# Substitutions in a minibinder against a streptococcal DUF4176 protein

The starting design was a three-helix, 67-residue minibinder modelled against a DUF4176 domain-containing protein from Streptococcus.

Target sequence: MIGAPLLFSFHYHQEEVEIERIETAYRVSFSVFIRFFALVDLAFSKIYPLGTIVELDKELLPTELVEQFASEEMDFYAVLSGRRLQLDSQSYIDYAGHVYPYGMRFDTLPLYISNLFIKRVISEGYSDAKDSQHCDKELREFYFKGSVYSTIYDVEVANED

Starting design: NSESEEEKEFAEEIKEVLASYGVEIEEEVENIEELVNLLLEKYGDDKDYIYEILKAIFKQFIKAAKQ

Co-folded model of the target and the binder:
């Protein structure tokens, strides 16, 4: 049995998400919706090894980040050089990286990249048991216990009302 | 209390979304943290699959917010 189609509608002014099936609808606050995905991301998302090259989803990038790829022929590839960088007591930035193939340059700013911007992995970096243990303990368990979540989920919906 | 009831109702809706992708959670949960922990216990070896289902939904939210 295939479930009824689900439609997600976002009611910006009410700050509610509507979940619809063919004959029913259900509403949940943005607060609950966002917090759930913050927990899912923290607990379930893969933490790519350092040196991983990813393609970024142009449709989701902030304008400032798109401008760092200001060539009409760029593939929007980035090299990941930092992971889950704690910004404050409540949040971390998923990745820091640099435009591929240039890498870090003294005259360029690092890219700050969220998990949602990653469209696909082009090349995965090196990882071994030490990396896996670091990821599991310091980048996942420590943040989960401290209620530190990705900055993706600091959506400032009220600023646009 | 009303926020707790909202979380319980939302968790049940998410269970139905997950069921449509073959992810079954039969236990009742009281909040979203319990749902996440239960998913880790039962589907911890399938993290990528769970994440991709749910990430696609959140991407719709982000795209709508940018418009």
């Amino acid at each position: 049995m295939i479930g009824a189609p689900l439609l997600f509608s976002f009611h910006y002014h009410q700050e509610e998400v509507e979940i619809e099936r063919i004959e029913t609808a259900y509403r949940v606050s943005f607060s609950v919706f966002i917090r759930f995905f913050a927990l899912v991301d923290l607990a379930f998302s893969k933490i790519y090894p350092l040196g991983t090259i990813v393609e970024l989803d142009k449709e989701l990038l902030p304008t400032e980040l798109v401008e760092q790829f200001a060539s009409e022929e760029m593939d929007f590839y980035a090299v990941l050089s930092g992971r889950r960088l704690q910004l404050d007591s409540q949040s971390y930035i998923d990745y820091a990286g640099h435009v591929y193939p240039y890498g870090m340059r003294f005259d360029t700013l690092p890219l700050y990249i969220s998990n949602l911007f990653i469209k696909r992995v082009i090349s995965e970096g090196y990882s071994d048991a030490k990396d896996s243990q670091h990821c599991d303990k310091e980048l996942r368990e420590f943040y989960f216990k401290g209620s530190v979540y990705s900055t993706i989920y600091d959506v400032e919906v009220a600023n646009e009302d | 209390n009303s926020e707790s009831e909202e979380e319980k109702e939302f968790a049940e809706e998410i269970k139905e979304v997950l069921a449509s992708y073959g992810v079954e959670i039969e236990e009742e949960v009281e909040n979203i943290e319990e749902l996440v922990n239960l998913l880790l216990e039962k589907y911890g070896d399938d993290k990528d699959y769970i994440y991709e289902i749910l990430k696609a939904i959140f991407k719709q939210f982000i795209k709508a917010a940018k418009q």

All three helices lay against a largely hydrophobic target helix bearing Phe33, Phe36, Phe37 and Phe44. Helix 3 also reached target Phe10 and Leu116, while binder glutamates formed salt bridges with target Arg21 and Arg35. All structures and outcomes were computed rather than measured, and real binding may differ. Each design was made from, and compared with, the best so far, termed the baseline.

## L35W+I57Q

L35W+I57Q was expected to lower affinity sharply. Binder Trp35 still met target Phe36, but Gln57 left target Phe33 and Phe37 for Leu6 and Leu7. A polar amide may have suited that aromatic patch poorly, although the bulky tryptophan could also have contributed.

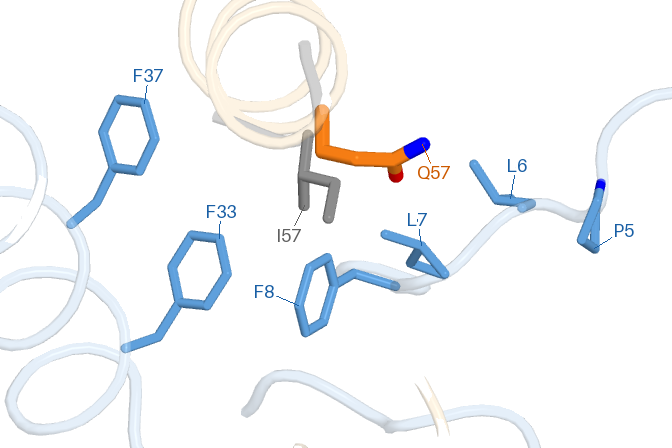
I57Q (old side chain gray, new orange) with target Phe8, Phe33 and Phe37 (blue). The close-ups each come from a single predicted structure, whose polar contacts are dashed; the text counts only contacts that most of the models share.

## I14V+N37Q+Y51R+I57L

Carrying I14V+N37Q+Y51R+I57L, the binder formed a weaker predicted interaction than the baseline. Binder Arg51 replaced the tyrosine's hydrogen bond to target Asp41 with one to the Phe44 backbone, and Leu57 lost the isoleucine's aromatic partners. Either loss could have mattered, whereas binder positions 14 and 37 kept their contacts.

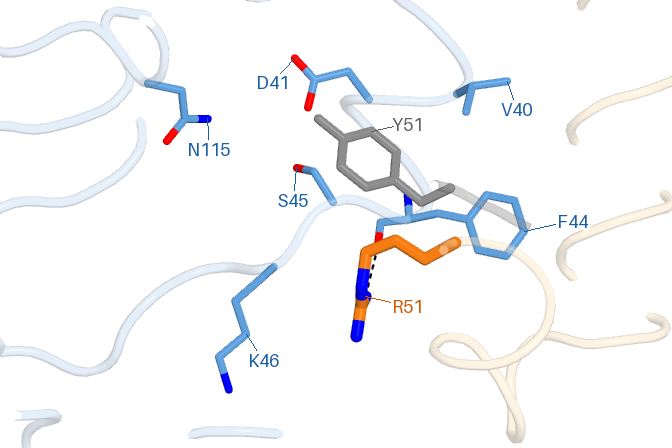
Y51R with target Asp41, Phe44, Ser45 and Lys46.

## E9Y+F58W

Our model suggested that E9Y+F58W did not appreciably affect recognition, and the pair was not retained. Binder Tyr9 gained a contact with target Tyr26, while Trp58 exchanged target Ile152 for Ile34 and Val155. Losses elsewhere, including that between binder Glu13 and target Tyr26, may have offset these gains.

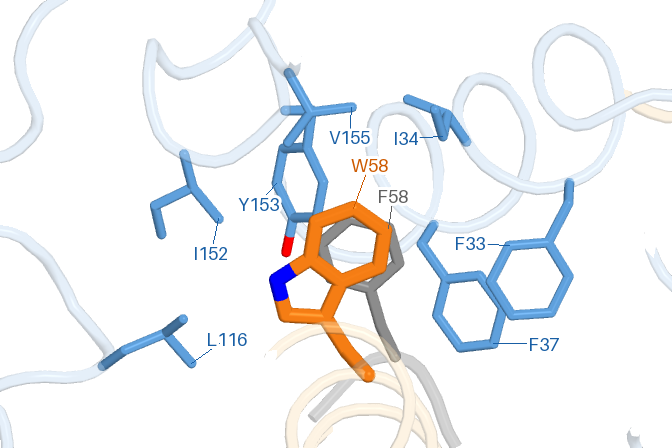
F58W with target Ile34, Phe37, Ile152 and Val155.

## E6D+L35I+L39R+L40V

E6D+L35I+L39R+L40V gave a much looser predicted binder than the baseline. It could not be placed reliably, so its contacts were unknown. Binder Glu6 had hydrogen-bonded to target Ser29, and Leu39 and Leu40 had covered target Phe44, roles that shorter or newly charged side chains might fill poorly.

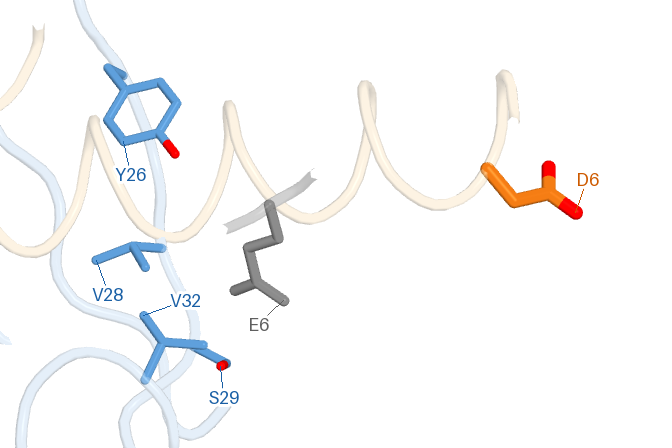
E6D laid onto the baseline pose, with target Val28, Ser29 and Val32.

## E7Y+I32V+L54W+K66Y

E7Y+I32V+L54W+K66Y was expected to lower affinity. Binder Tyr7 could not maintain the salt bridge to target Arg35, which Val32 also ceased to touch. Binder Trp54 lost target Phe36, and Tyr66 lost the hydrogen bond to the target Leu60 backbone. These effects could not be separated.

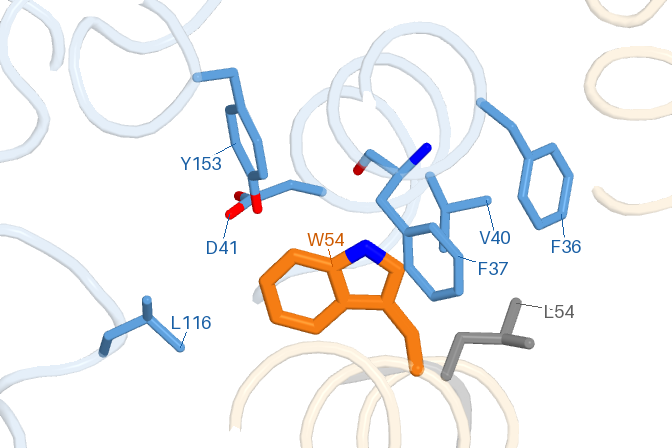
L54W with target Phe36, Phe37 and Val40.

## K47M+I50W+K59V+A64F

With K47M+I50W+K59V+A64F, the modelled interaction was far weaker than that of the baseline. Binder Met47 and Val59 preserved their hydrophobic contacts, and Phe64 added target Tyr12. However, binder Trp50 lost the isoleucine's hold on target Phe44, perhaps because the larger ring did not fit.

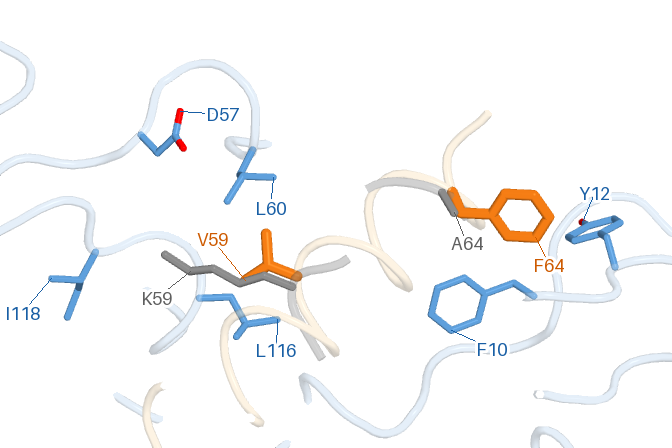
K59V and A64F with target Phe10, Tyr12, Leu60 and Leu116.

## I32F+I57S

Our model suggested that I32F+I57S hindered recognition. Binder Phe32 added target Val32 to its partners, but Ser57 retained only target Phe8. As with glutamine, a polar residue at position 57 gave up target Phe33 and Phe37, a plausible but unisolated cause.

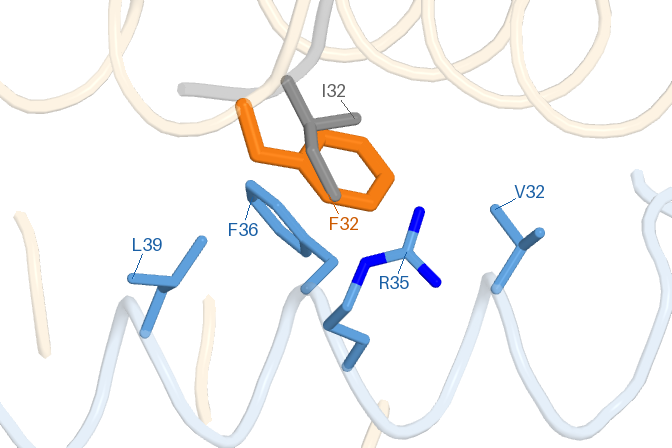
I32F with target Val32, Arg35, Phe36 and Leu39.

## I14V+F61M

I14V+F61M produced a binder predicted to be much looser than the baseline. Binder Val14 still touched target Phe36, whereas Met61 kept target Phe10 and Phe33 but lost Phe30, Ile34 and Val155. The flexible methionine probably filled this hydrophobic site less well than a ring.

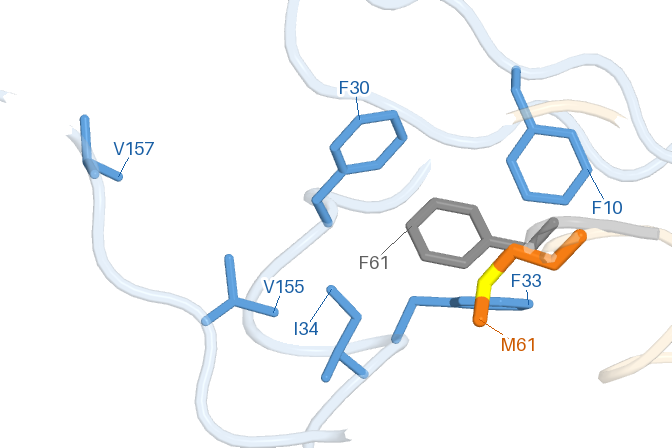
F61M with target Phe10, Phe30, Phe33 and Ile34.

## L35Y+F58Y

L35Y+F58Y was expected to raise affinity, and this design became the baseline. Binder Tyr35 lay against target Phe36, and Tyr58 against target Phe33, Phe37, Leu116, Ile152 and Tyr153, just as their predecessors had. Tyrosine combines a packing surface with a polar tip, but the unchanged contacts did not explain the gain.

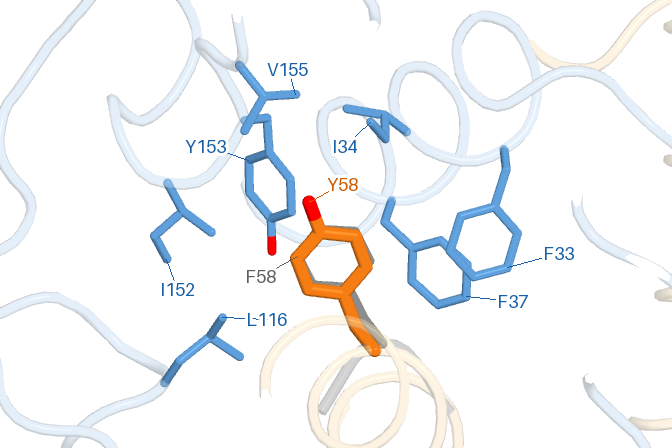
F58Y with target Phe33, Phe37, Ile152 and Tyr153.

## F61E

Carrying F61E, the binder formed a weaker computed interaction than the baseline. Binder Glu61 hydrogen-bonded to the target Phe8 backbone and stayed beside target Phe10, but abandoned Tyr12, Phe30, Phe33 and Ile34. This single substitution suggested that a carboxylate could not compensate for the lost aromatic packing.

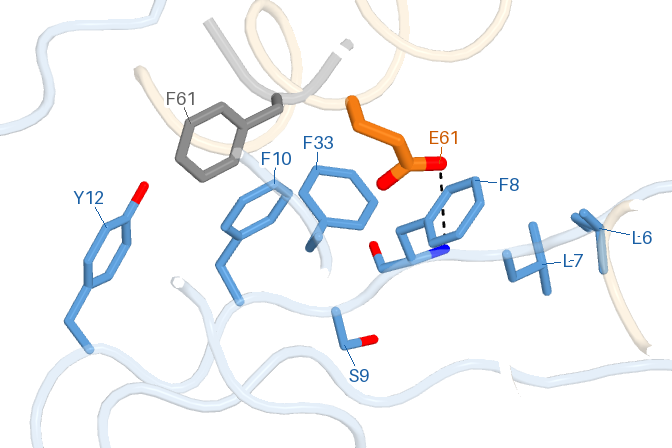
F61E with target Phe8, Phe10, Tyr12 and Phe33.

## L39P+I50L+Y51Q+Y58W

Our model suggested that L39P+I50L+Y51Q+Y58W severely hindered recognition. No dependable binding geometry emerged. Binder Leu39, Ile50 and Tyr51 had all contacted target Phe44, and proline may also have disrupted helix 2. Tryptophan at position 58, tolerated earlier alongside E9Y, was a less likely cause.

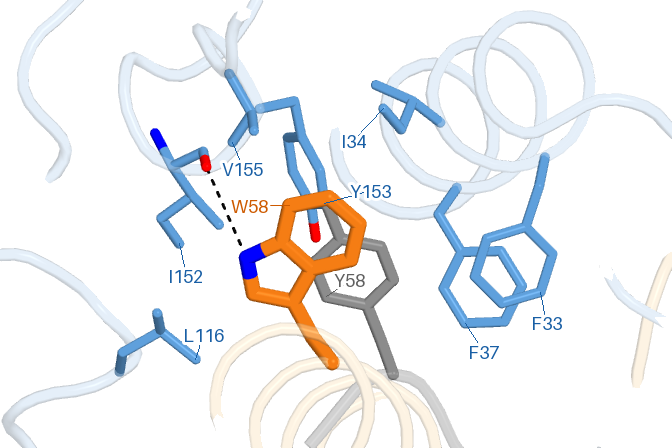
Y58W with target Phe33, Phe37, Leu116 and Tyr153.

## E16K

E16K gave a binder predicted to be about as tight as the baseline, and was not retained. Both glutamate and lysine rested against target Arg21 without a salt bridge, suggesting that charge mattered little here.

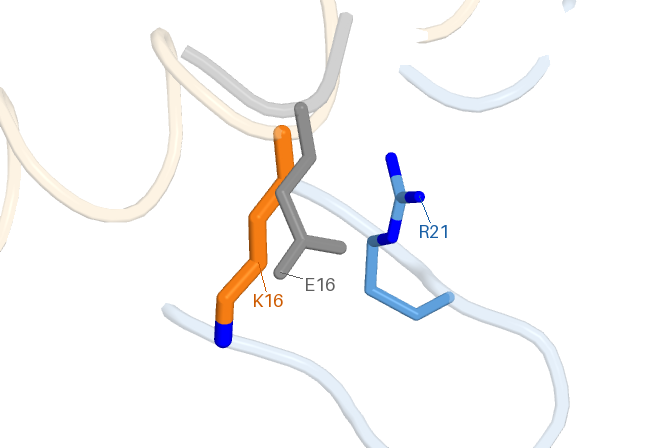
E16K with target Arg21.

## Y35L+Y58F+I62A+K66R

Y35L+Y58F+I62A+K66R was expected to lower affinity. Binder Leu35 kept target Phe36, but Phe58 lost target Ile152, while binder positions 62 and 66 only grazed the surface before and after. Reverting both tyrosines may have undone their benefit, although the other substitutions could have contributed.

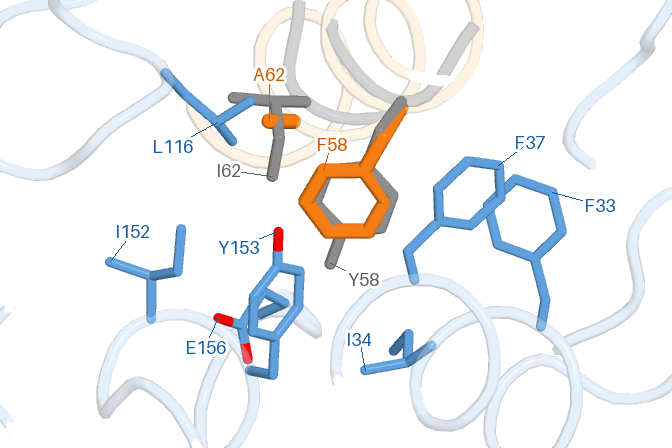
Y58F and I62A with target Phe37, Leu116 and Ile152.

## E6Y+I32D+N37Y+K55Y

With E6Y+I32D+N37Y+K55Y, the predicted interaction was far weaker than that of the baseline. The binder's placement was too uncertain to assign contacts. Its Asp32 put a charge where isoleucine had met target Phe36 and Leu39, and replacing binder Glu6 and Lys55 may have removed hydrogen bonds to the target backbone.

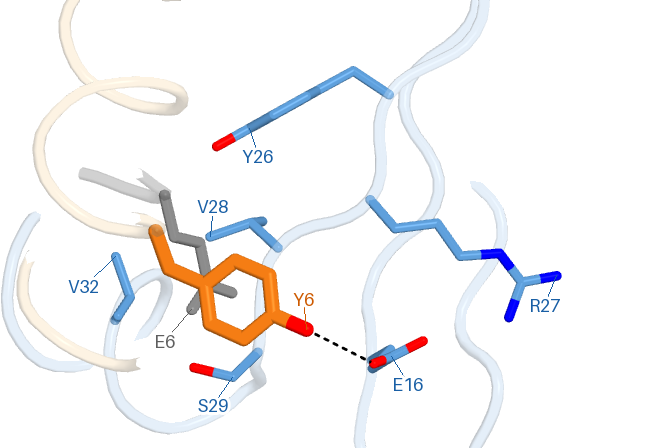
E6Y with target Val28, Ser29 and Val32.

## E7Q+V17L+Y51K+L54H

Our model suggested that E7Q+V17L+Y51K+L54H greatly hindered recognition. Binder Gln7 lost the salt bridge to target Arg35, Lys51 lost the hydrogen bond to target Asp41, and Leu17 moved from target Phe8 to Leu6 and Arg21. Binder His54 kept the leucine's hydrophobic neighbours, possibly at the cost of burying a polar ring.

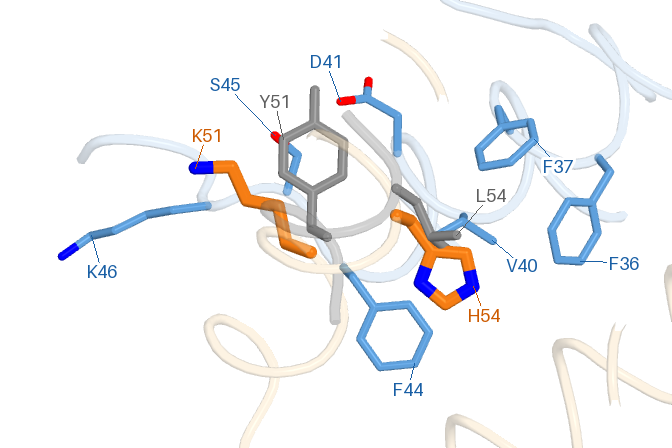
Y51K and L54H with target Phe37, Val40, Asp41 and Phe44.

## L54A

L54A yielded a tighter predicted binder and was carried into the baseline. Binder Ala54 kept target Phe37 and Val40 but released Phe36. Elsewhere, binder Val36 gained target Leu39 and Tyr58 gained target Ile34, although Tyr51 lost its hydrogen bond to target Asp41. A small side chain may have let the helices settle better, consistent with the poorer designs containing tryptophan or histidine here.

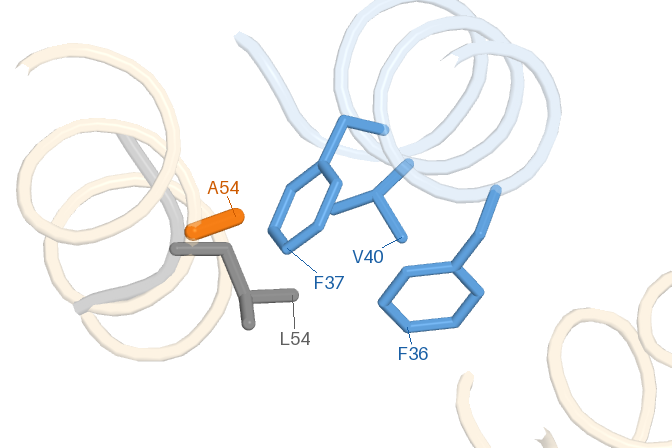
L54A with target Phe36, Phe37 and Val40.

## F10M+V17I+K47R+Q60V

F10M+V17I+K47R+Q60V was expected to raise affinity, and all four substitutions were retained. The pose shifted. Binder Met10 lay along target Val28, Ser29 and Val32, giving up Ile19, Phe33 and Phe36. Binder Ile17 moved from target Phe8 to Ile19 and Tyr26, and binder Val60 from target Phe10 to Phe8.

Binder Arg47 kept target Phe44 and added a salt bridge to Asp136 and a hydrogen bond to the Ala43 backbone, despite the nearby positive charge of target Arg140. Together, these changes may have outweighed the lost hydrogen bonds between binder Glu6 and target Ser29.

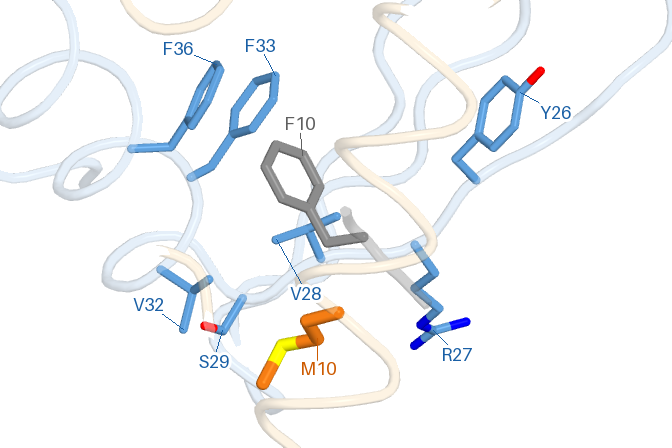
F10M with target Val28, Ser29, Val32 and Phe33.

## L35Y+F58Y+L54A+F10M+V17I+K47R+Q60V combined

The best design combined these seven substitutions and was predicted to bind far better than the starting design, with a confidently modelled interface.

Final design: NSESEEEKEMAEEIKEILASYGVEIEEEVENIEEYVNLLLEKYGDDRDYIYEIAKAIYKVFIKAAKQ

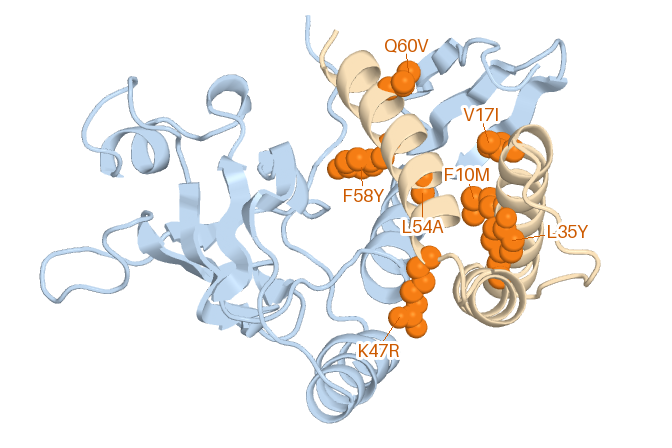
The final complex, with the target pale blue, the binder pale orange and substituted side chains as orange spheres.

Overall, the predictions favored hydrophobic coverage of the target's phenylalanines. Binder positions 14, 32, 35 and 36 surrounded target Phe36, while binder Leu39, Leu40, Ile50 and Tyr51 covered target Phe44. Helix 3 did best with a small alanine at 54, isoleucine at 57 and phenylalanine at 61. Tyrosines at 35 and 58 were favored as a pair, and binder Met10, Ile17, Arg47 and Val60 as a group. At the edges, binder Glu7 and Glu33 paired with target Arg35, and binder Arg47 with target Asp136.

The predictions disfavored replacing the ring at position 61. Polar residues at 32 or 57, large rings at 50 or 54, arginine or proline at 39, and loss of binder Glu7 or Tyr51 also appeared best avoided, although each was tested only alongside other substitutions.